# Reading a nanobody interface on ribosomal protein bL9

A tryptophan, with its broad ring and hydrogen-bonding NH, is the landmark of this site on bacterial large ribosomal subunit protein bL9. The binder was a nanobody (VHH), numbered here sequentially rather than by an antibody scheme.

Target sequence: MRVILRTDVPKLGKTGEICEVSAGYARNFLLPQHLAYPATPGAEAKVADEQRIKQRRVEKEHRSLLELAGQLRDVSLTIAVTVGAQDQLYGSVNEREIVEALKQEYSIELEEKNLKLEEPIRQLGVYRVPVRLAENVESMVTVWVVKSDGQHQS

Starting nanobody: QVKLEESGGGLVQAGRSLRLSCAASEHTFSSLNLGWFRQAPGKERESVAVIFSKGGYTSYADSVKGRFTISRDNAKKTLYLQMNSLKPEDTAVYYCAAHRPRRGSRLSWGQGTQVTVSS

In silico complex, binder last:
Amino acid sequence: MRVILRTDVPKLGKTGEICEVSAGYARNFLLPQHLAYPATPGAEAKVADEQRIKQRRVEKEHRSLLELAGQLRDVSLTIAVTVGAQDQLYGSVNEREIVEALKQEYSIELEEKNLKLEEPIRQLGVYRVPVRLAENVESMVTVWVVKSDGQHQS
Amino acid sequence: QVKLEESGGGLVQAGRSLRLSCAASEHTFSSLNLGWFRQAPGKERESVAVIFSKGGYTSYADSVKGRFTISRDNAKKTLYLQMNSLKPEDTAVYYCAAHRPRRGSRLSWGQGTQVTVSS
Repeated sequence: MRVILRTDVPKLGKTGEICEVSAGYARNFLLPQHLAYPATPGAEAKVADEQRIKQRRVEKEHRSLLELAGQLRDVSLTIAVTVGAQDQLYGSVNEREIVEALKQEYSIELEEKNLKLEEPIRQLGVYRVPVRLAENVESMVTVWVVKSDGQHQS
Repeated sequence: QVKLEESGGGLVQAGRSLRLSCAASEHTFSSLNLGWFRQAPGKERESVAVIFSKGGYTSYADSVKGRFTISRDNAKKTLYLQMNSLKPEDTAVYYCAAHRPRRGSRLSWGQGTQVTVSS
């Protein structure tokens, strides 16, 4: 007998899953306790369609993240800063500044948690910053921390 | 974007020197920020030295300070890395990189040149 679970049932399945069970188990336990309802052909078809749609959405998102990972590897950000003596920054460049620069210069939206910057950047130079978009989708961005145009240079 | 070609790599004994060159096919070479990066087996590519177009500012990784010198010749459109007092730890593929400081620019890489330092 096929049933659709109304709630998570240990060792059987989760809410919304279609399960094949004995008729006695359904009639004497699952159905009377409102833990499941009969899987009619229409109900089964609807659940199958919903799962198909969900799977397509997951796959589309994964492909989008892989494309973004490729784009990020080619990104070269310029972050202009004001420096004091010996080219030390008065502040630092952190994940927030990098995320903002990505949005402004490339129209790429990331969250600060996606960036794996170990310490805030406090010196001029070039930095390769790891990016994690998902469990198995990782990338890098290159960040050039340069003097602001308003500073004298020869 | 910018086409870069490294040369000058090879096998060398520890304590010796090598000079790497990177030729660019870019008539606006003088406006580029340039750098040398390296990648040892099993490691991420790391910055070694950088030279900025404005002011000629240079920066070096701590591991190479005092031993390596980055320079550029804008007339020849060539970037150099003089590597002195080489150590086995300097063994890596060395890459030339060019950064155009414009919105939406992408980092350009050369093909890399192998440097191997024997003890």

All structures and binding effects here were computed, and only experiments could confirm them.

At the start, binder residues from all three CDRs (Asn33, Val50, Phe52, His99 and Leu107) lay against the target's Trp144. Each design was made from the running best, and its mutations were carried forward only if it improved on it.

## 1. R103H

For this binder, R103H was predicted to be binding-neutral. In CDR3, Arg103 had hydrogen-bonded to the backbone of target Gln104 and rested against target Glu105. The shorter histidine made no lasting contact, which suggested that those interactions contributed little.

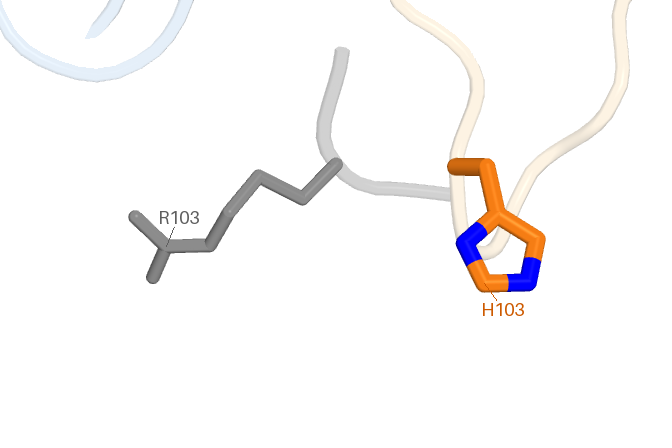
R103H, with the old binder laid onto the new pose, the old side chain gray and the new one orange; no target residue (blue in these close-ups) is near enough to be drawn. The close-ups each come from a single predicted structure, whose polar contacts are dashed; a bond that most other predictions lack is treated as absent in the text.

## 2. R106I

As a result of R106I, predicted affinity increased. Arg106 in CDR3 had formed a salt bridge with target Asp74, whereas isoleucine only leaned against it. Meanwhile, binder Ser105 gained a backbone-to-backbone hydrogen bond with target Ser76. Exposed salt bridges are often worth little, and a β-branched residue may have helped the loop lie along the target strand. This design became the running best.

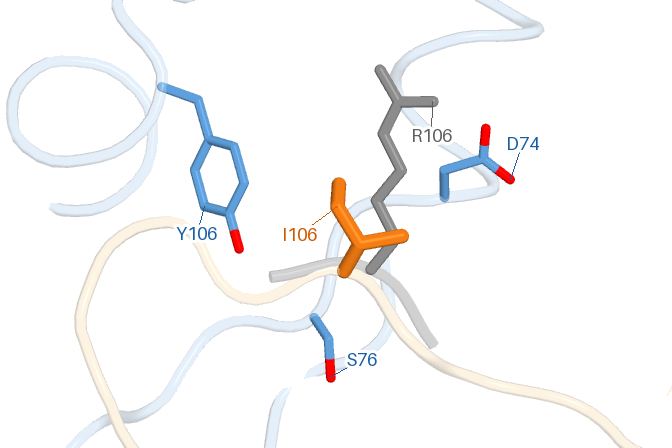
R106I beside target Asp74, Ser76 and Tyr106.

## 3. V50A and L107D

The V50A/L107D variant seemed, in the model, to bind more strongly than the running best. In CDR2, Ala50 kept valine's contact with target Val126 but no longer reached Trp144. In CDR3, Leu107 had lain against target Ser76, Thr142 and Trp144, with a backbone bond to Asp74. Aspartate instead hydrogen-bonded to Ser76 and Trp144, whose hydroxyl and ring NH suit a carboxylate.

Binder His99 also gained a hydrogen bond to Trp144. Binder Tyr57 lost its bond to the backbone of target Leu124, Ser105 lost its new bond, and Ile106 left Asp74. Neither mutation could be credited alone, and both were carried forward.

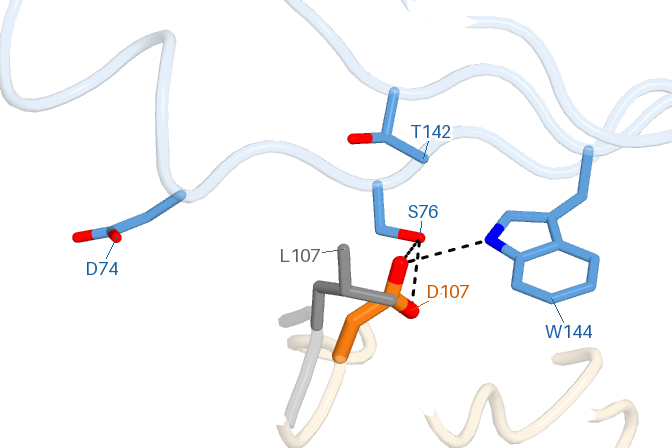
L107D among target Asp74, Ser76, Thr142 and Trp144.

## 4. K54R

For this binder, K54R made little difference to predicted binding. Either positive side chain at this CDR2 position formed a salt bridge with target Asp149, so the chemistry was conserved. Binder Phe52 lost contact with target Trp144 at no evident cost.

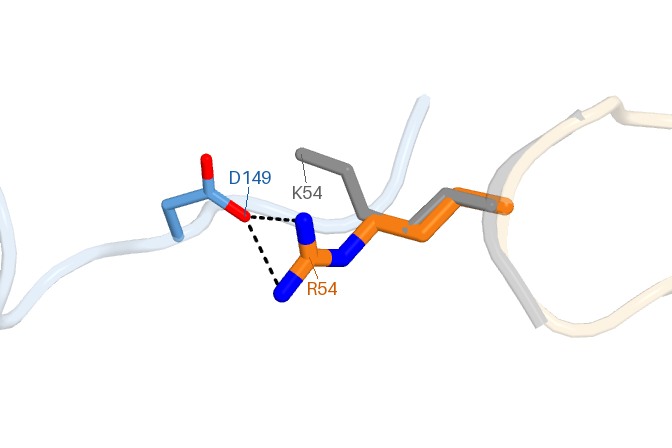
K54R next to target Asp149.

## 5. S59G

With S59G, computed affinity held. Ser59 in CDR2 had only grazed target Leu124, Gly125 and Val126, and glycine made no steady contact. The hydroxyl apparently added little.

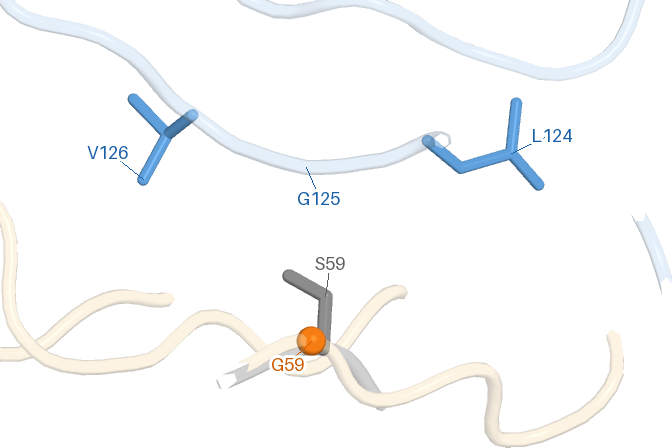
S59G facing target Leu124, Gly125 and Val126.

## 6. D107G

The D107G variant was predicted to bind about as strongly as the running best. Removing the binder's carboxylate cost the hydrogen bonds to target Ser76 and Trp144, and binder His99 also lost its bond to Trp144. In exchange, Gly107 and Ser105 bonded through their backbones to target Asp74 and Ser76, respectively. Binder Ile106 returned to Asp74, and His99 settled against target Thr78. The loop seemed to have two comparable ways of holding this surface.

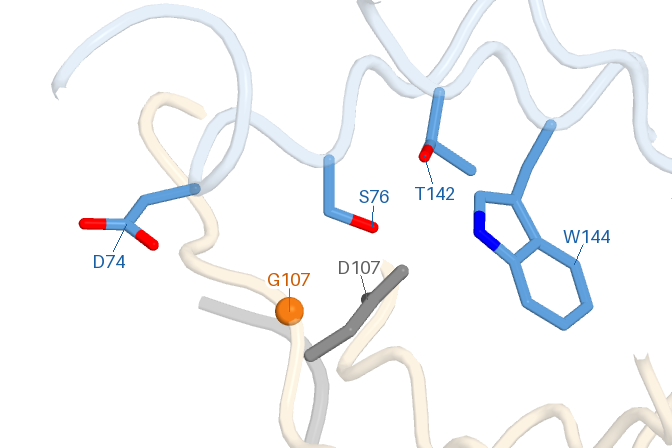
D107G near target Asp74, Ser76, Thr142 and Trp144.

## 7. S59L

For this binder, S59L was predicted to hinder binding severely. Where serine had brushed target residues 124–126, leucine left the complex without a reliable pose, so its contacts could not be read. Since glycine had been tolerated, a plausible inference is that there was room only for a small side chain.

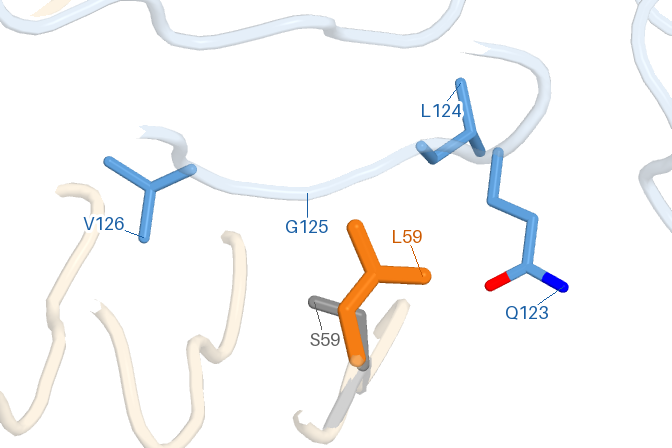
S59L laid onto the earlier design's pose, near target Gln123, Leu124, Gly125 and Val126.

## 8. F52L

As a result of F52L, modelled affinity rose. Phe52 in CDR2 had covered target Gly125, Trp144, Val145 and Val146. Leucine kept Trp144 and Val146 and reached Leu124, while binder Ala50 gained contact with Gly125. A smaller, branched side chain may have fitted this hydrophobic patch better than a flat ring. This design became the running best.

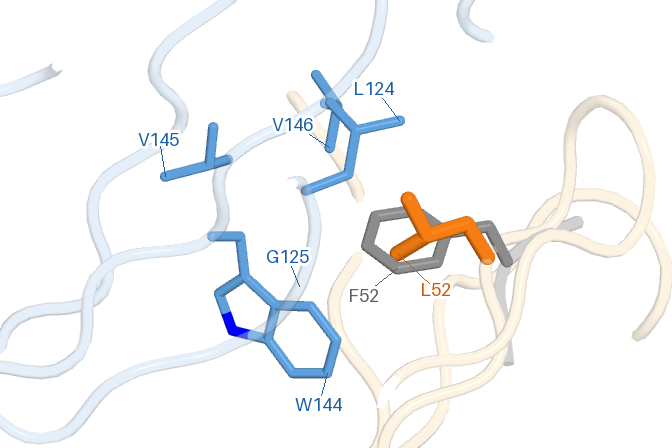
F52L against target Leu124, Gly125, Trp144, Val145 and Val146.

## 9. D107Y

The D107Y variant was expected to bind far less strongly than the running best. The binder's tyrosine touched target Asp74, Ser76 and Thr142 and hydrogen-bonded to Thr142, while binder His99 gained contact with target Thr78. Aspartate's bonds to Ser76 and Trp144 were gone, but glycine had lost them harmlessly. The ring's bulk was therefore the likelier problem, although the contacts alone did not explain so large a drop.

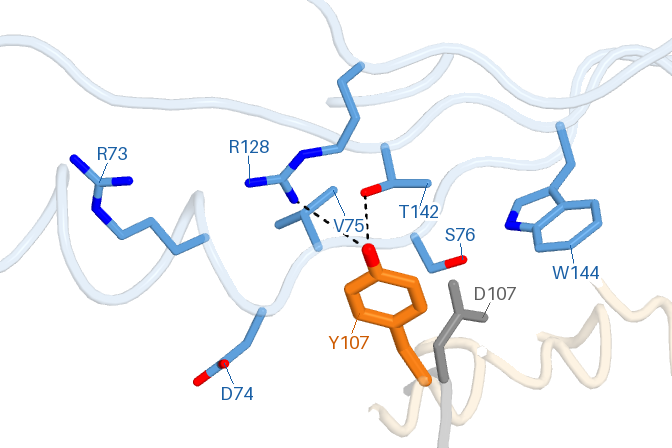
D107Y surrounded by target residues including Asp74, Ser76, Thr142 and Trp144.

## 10. K54R

For this binder, which now carried Leu52, K54R was again binding-neutral in the prediction. Binder Lys54 now only skimmed target Gln151, and arginine restored the salt bridge with target Asp149. That brought no clear gain, perhaps because this terminal stretch of the target is mobile and exposed to water.

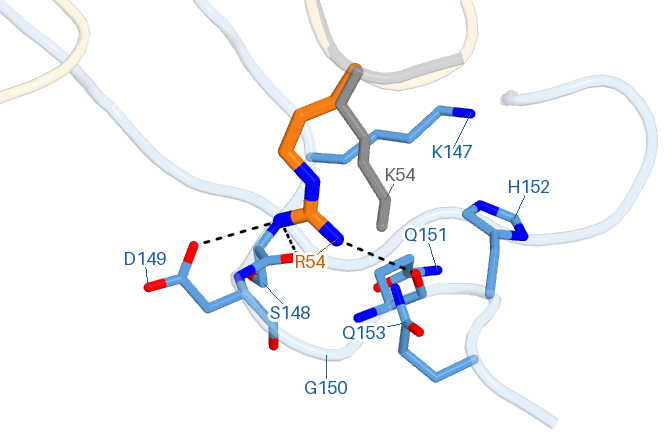
K54R alongside the target stretch containing Asp149 and Gln151.

## 11. S105G and D107A

As a result of S105G and D107A together, predicted affinity decreased. Binder Gly105 kept serine's backbone hydrogen bond to target Tyr106. Ala107 traded aspartate's bonds to target Ser76 and Trp144 for a backbone bond to Asp74, and binder His99 lost its bond to Trp144 while gaining contact with Thr78. Similar changes had been harmless with D107G, so added flexibility at 105 or a poorer fit of alanine might have been responsible. The pair could not distinguish these explanations.

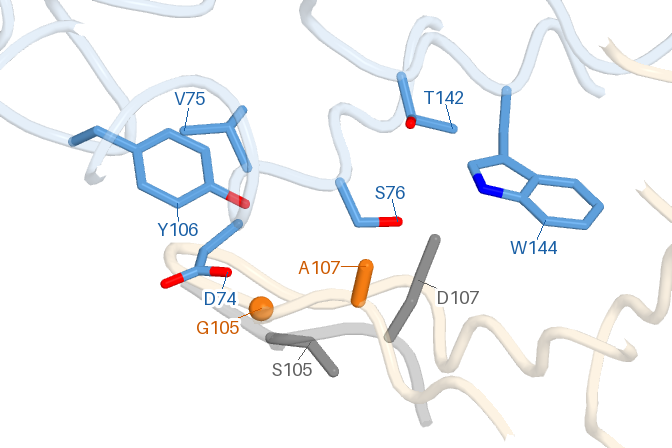
D107A and S105G near target Asp74, Ser76, Tyr106 and Trp144.

## 12. G104P

In the model, the G104P variant bound about as strongly as the running best. Gly104 in CDR3 had hardly touched target Glu105 and Tyr106. Proline rested on Tyr106, and binder Asp107 drew closer to target Trp144. Proline can stiffen a loop and stack on aromatic rings, but no clear benefit followed here.

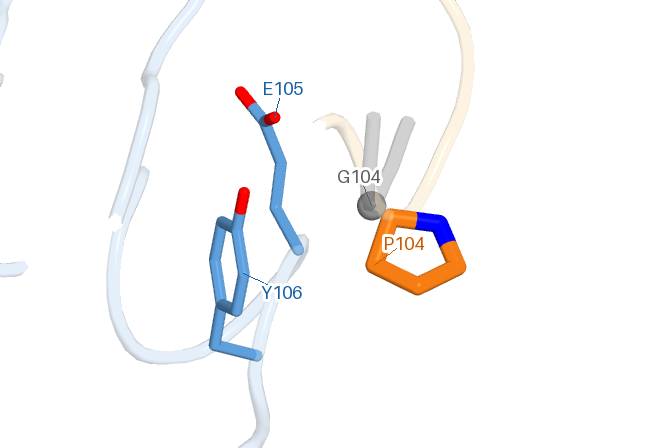
G104P beside target Glu105 and Tyr106.

## 13. L34K and G104P

For this binder, L34K with G104P was computed to be binding-neutral. Position 34 in CDR1 only brushed target Trp144, whether leucine or lysine, and this time Pro104, like glycine, merely grazed target Glu105 and Tyr106. Framework Phe37 gained contact with Trp144, and binder Ser105 touched target Ser76 and hydrogen-bonded to Thr78. Once more, extra contacts did not amount to a better design.

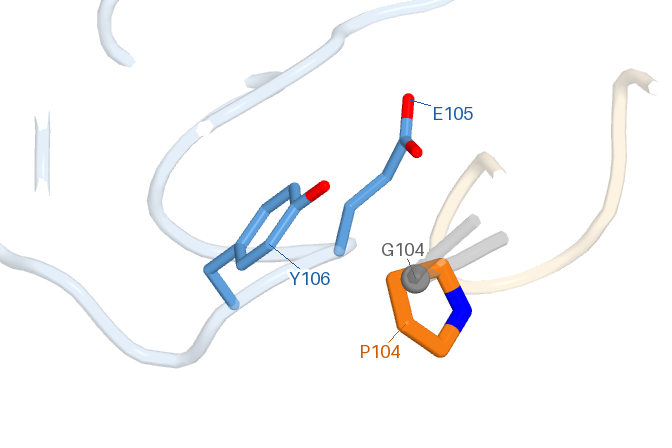
G104P from the double mutant, with target Glu105 and Tyr106.

## 14. N33D and H99G

With N33D and H99G, predicted affinity fell sharply, and no dependable pose emerged. Asn33 in CDR1 had rested on target Trp144. His99 in CDR3 had hydrogen-bonded to target Ser76, Thr78 and Trp144, linking two strands. Losing that imidazole was a plausible cause, but so was placing a new charge against the tryptophan, and neither mutation was tested alone.

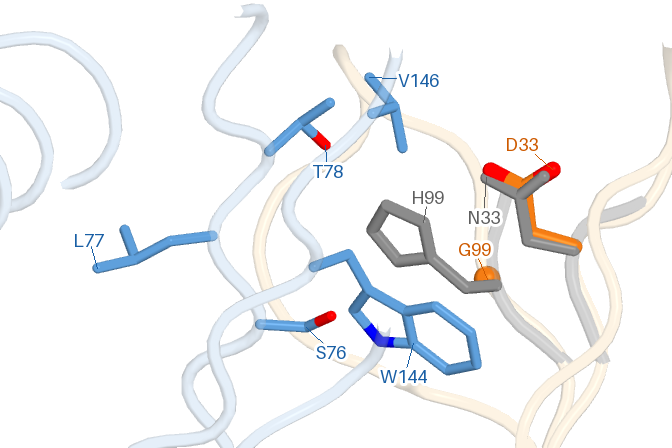
H99G and N33D laid onto the earlier design's pose, near target Ser76, Thr78 and Trp144.

## 15. L34K

The L34K variant seemed, by prediction, to bind about as strongly as the running best. Like the binder's leucine, lysine scarcely met target Trp144. This position usually points into a nanobody's core, so a charge there could harm folding even with the interface unchanged.

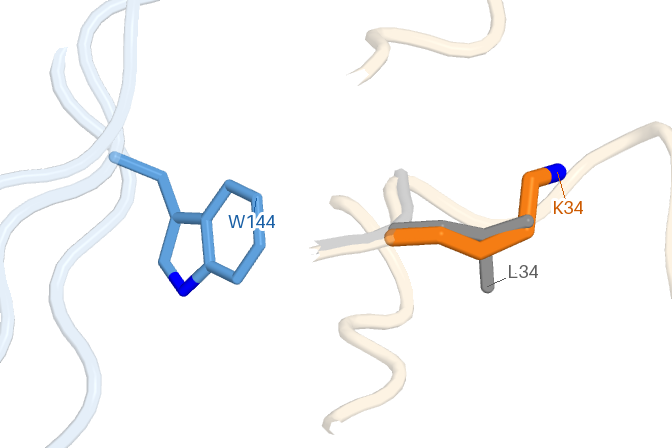
L34K near target Trp144.

## What this target wants from a binder

The overall best was design 8, carrying V50A, F52L, R106I and L107D. It was predicted to bind far better than the start, with moderate confidence in its interface.

Final nanobody: QVKLEESGGGLVQAGRSLRLSCAASEHTFSSLNLGWFRQAPGKERESVAAILSKGGYTSYADSVKGRFTISRDNAKKTLYLQMNSLKPEDTAVYYCAAHRPRRGSIDSWGQGTQVTVSS

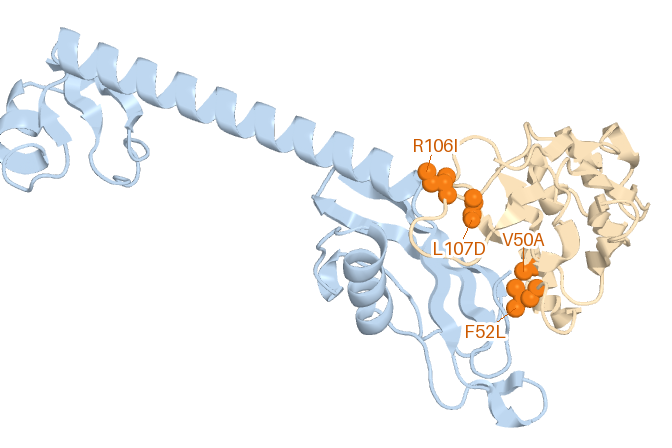
The whole final complex, with the target pale blue, the binder pale orange and side chains that differ from the start as orange spheres.

The predictions favored a binder gathered around target Trp144, with compact hydrophobic side chains on one side and hydrogen bonding on the other. Binder Leu52 suited the patch of target Leu124, Trp144 and Val146, with Ala50 over Gly125 and Val126. Binder His99 and Asp107 bonded to both target Ser76 and Trp144, although glycine could replace the aspartate. Binder Asn33, Tyr57 and the framework residues Phe37, Glu44, Arg45 and Ser47 extended the interface, but none was tested alone.

At binder position 106, the predictions preferred isoleucine to a salt-bridging arginine, while the substitutions tried at 34, 54, 103 and 104 mattered little. They argued for keeping position 59 small and avoiding a bulky aromatic at 107, and against both the N33D/H99G and S105G/D107A pairs.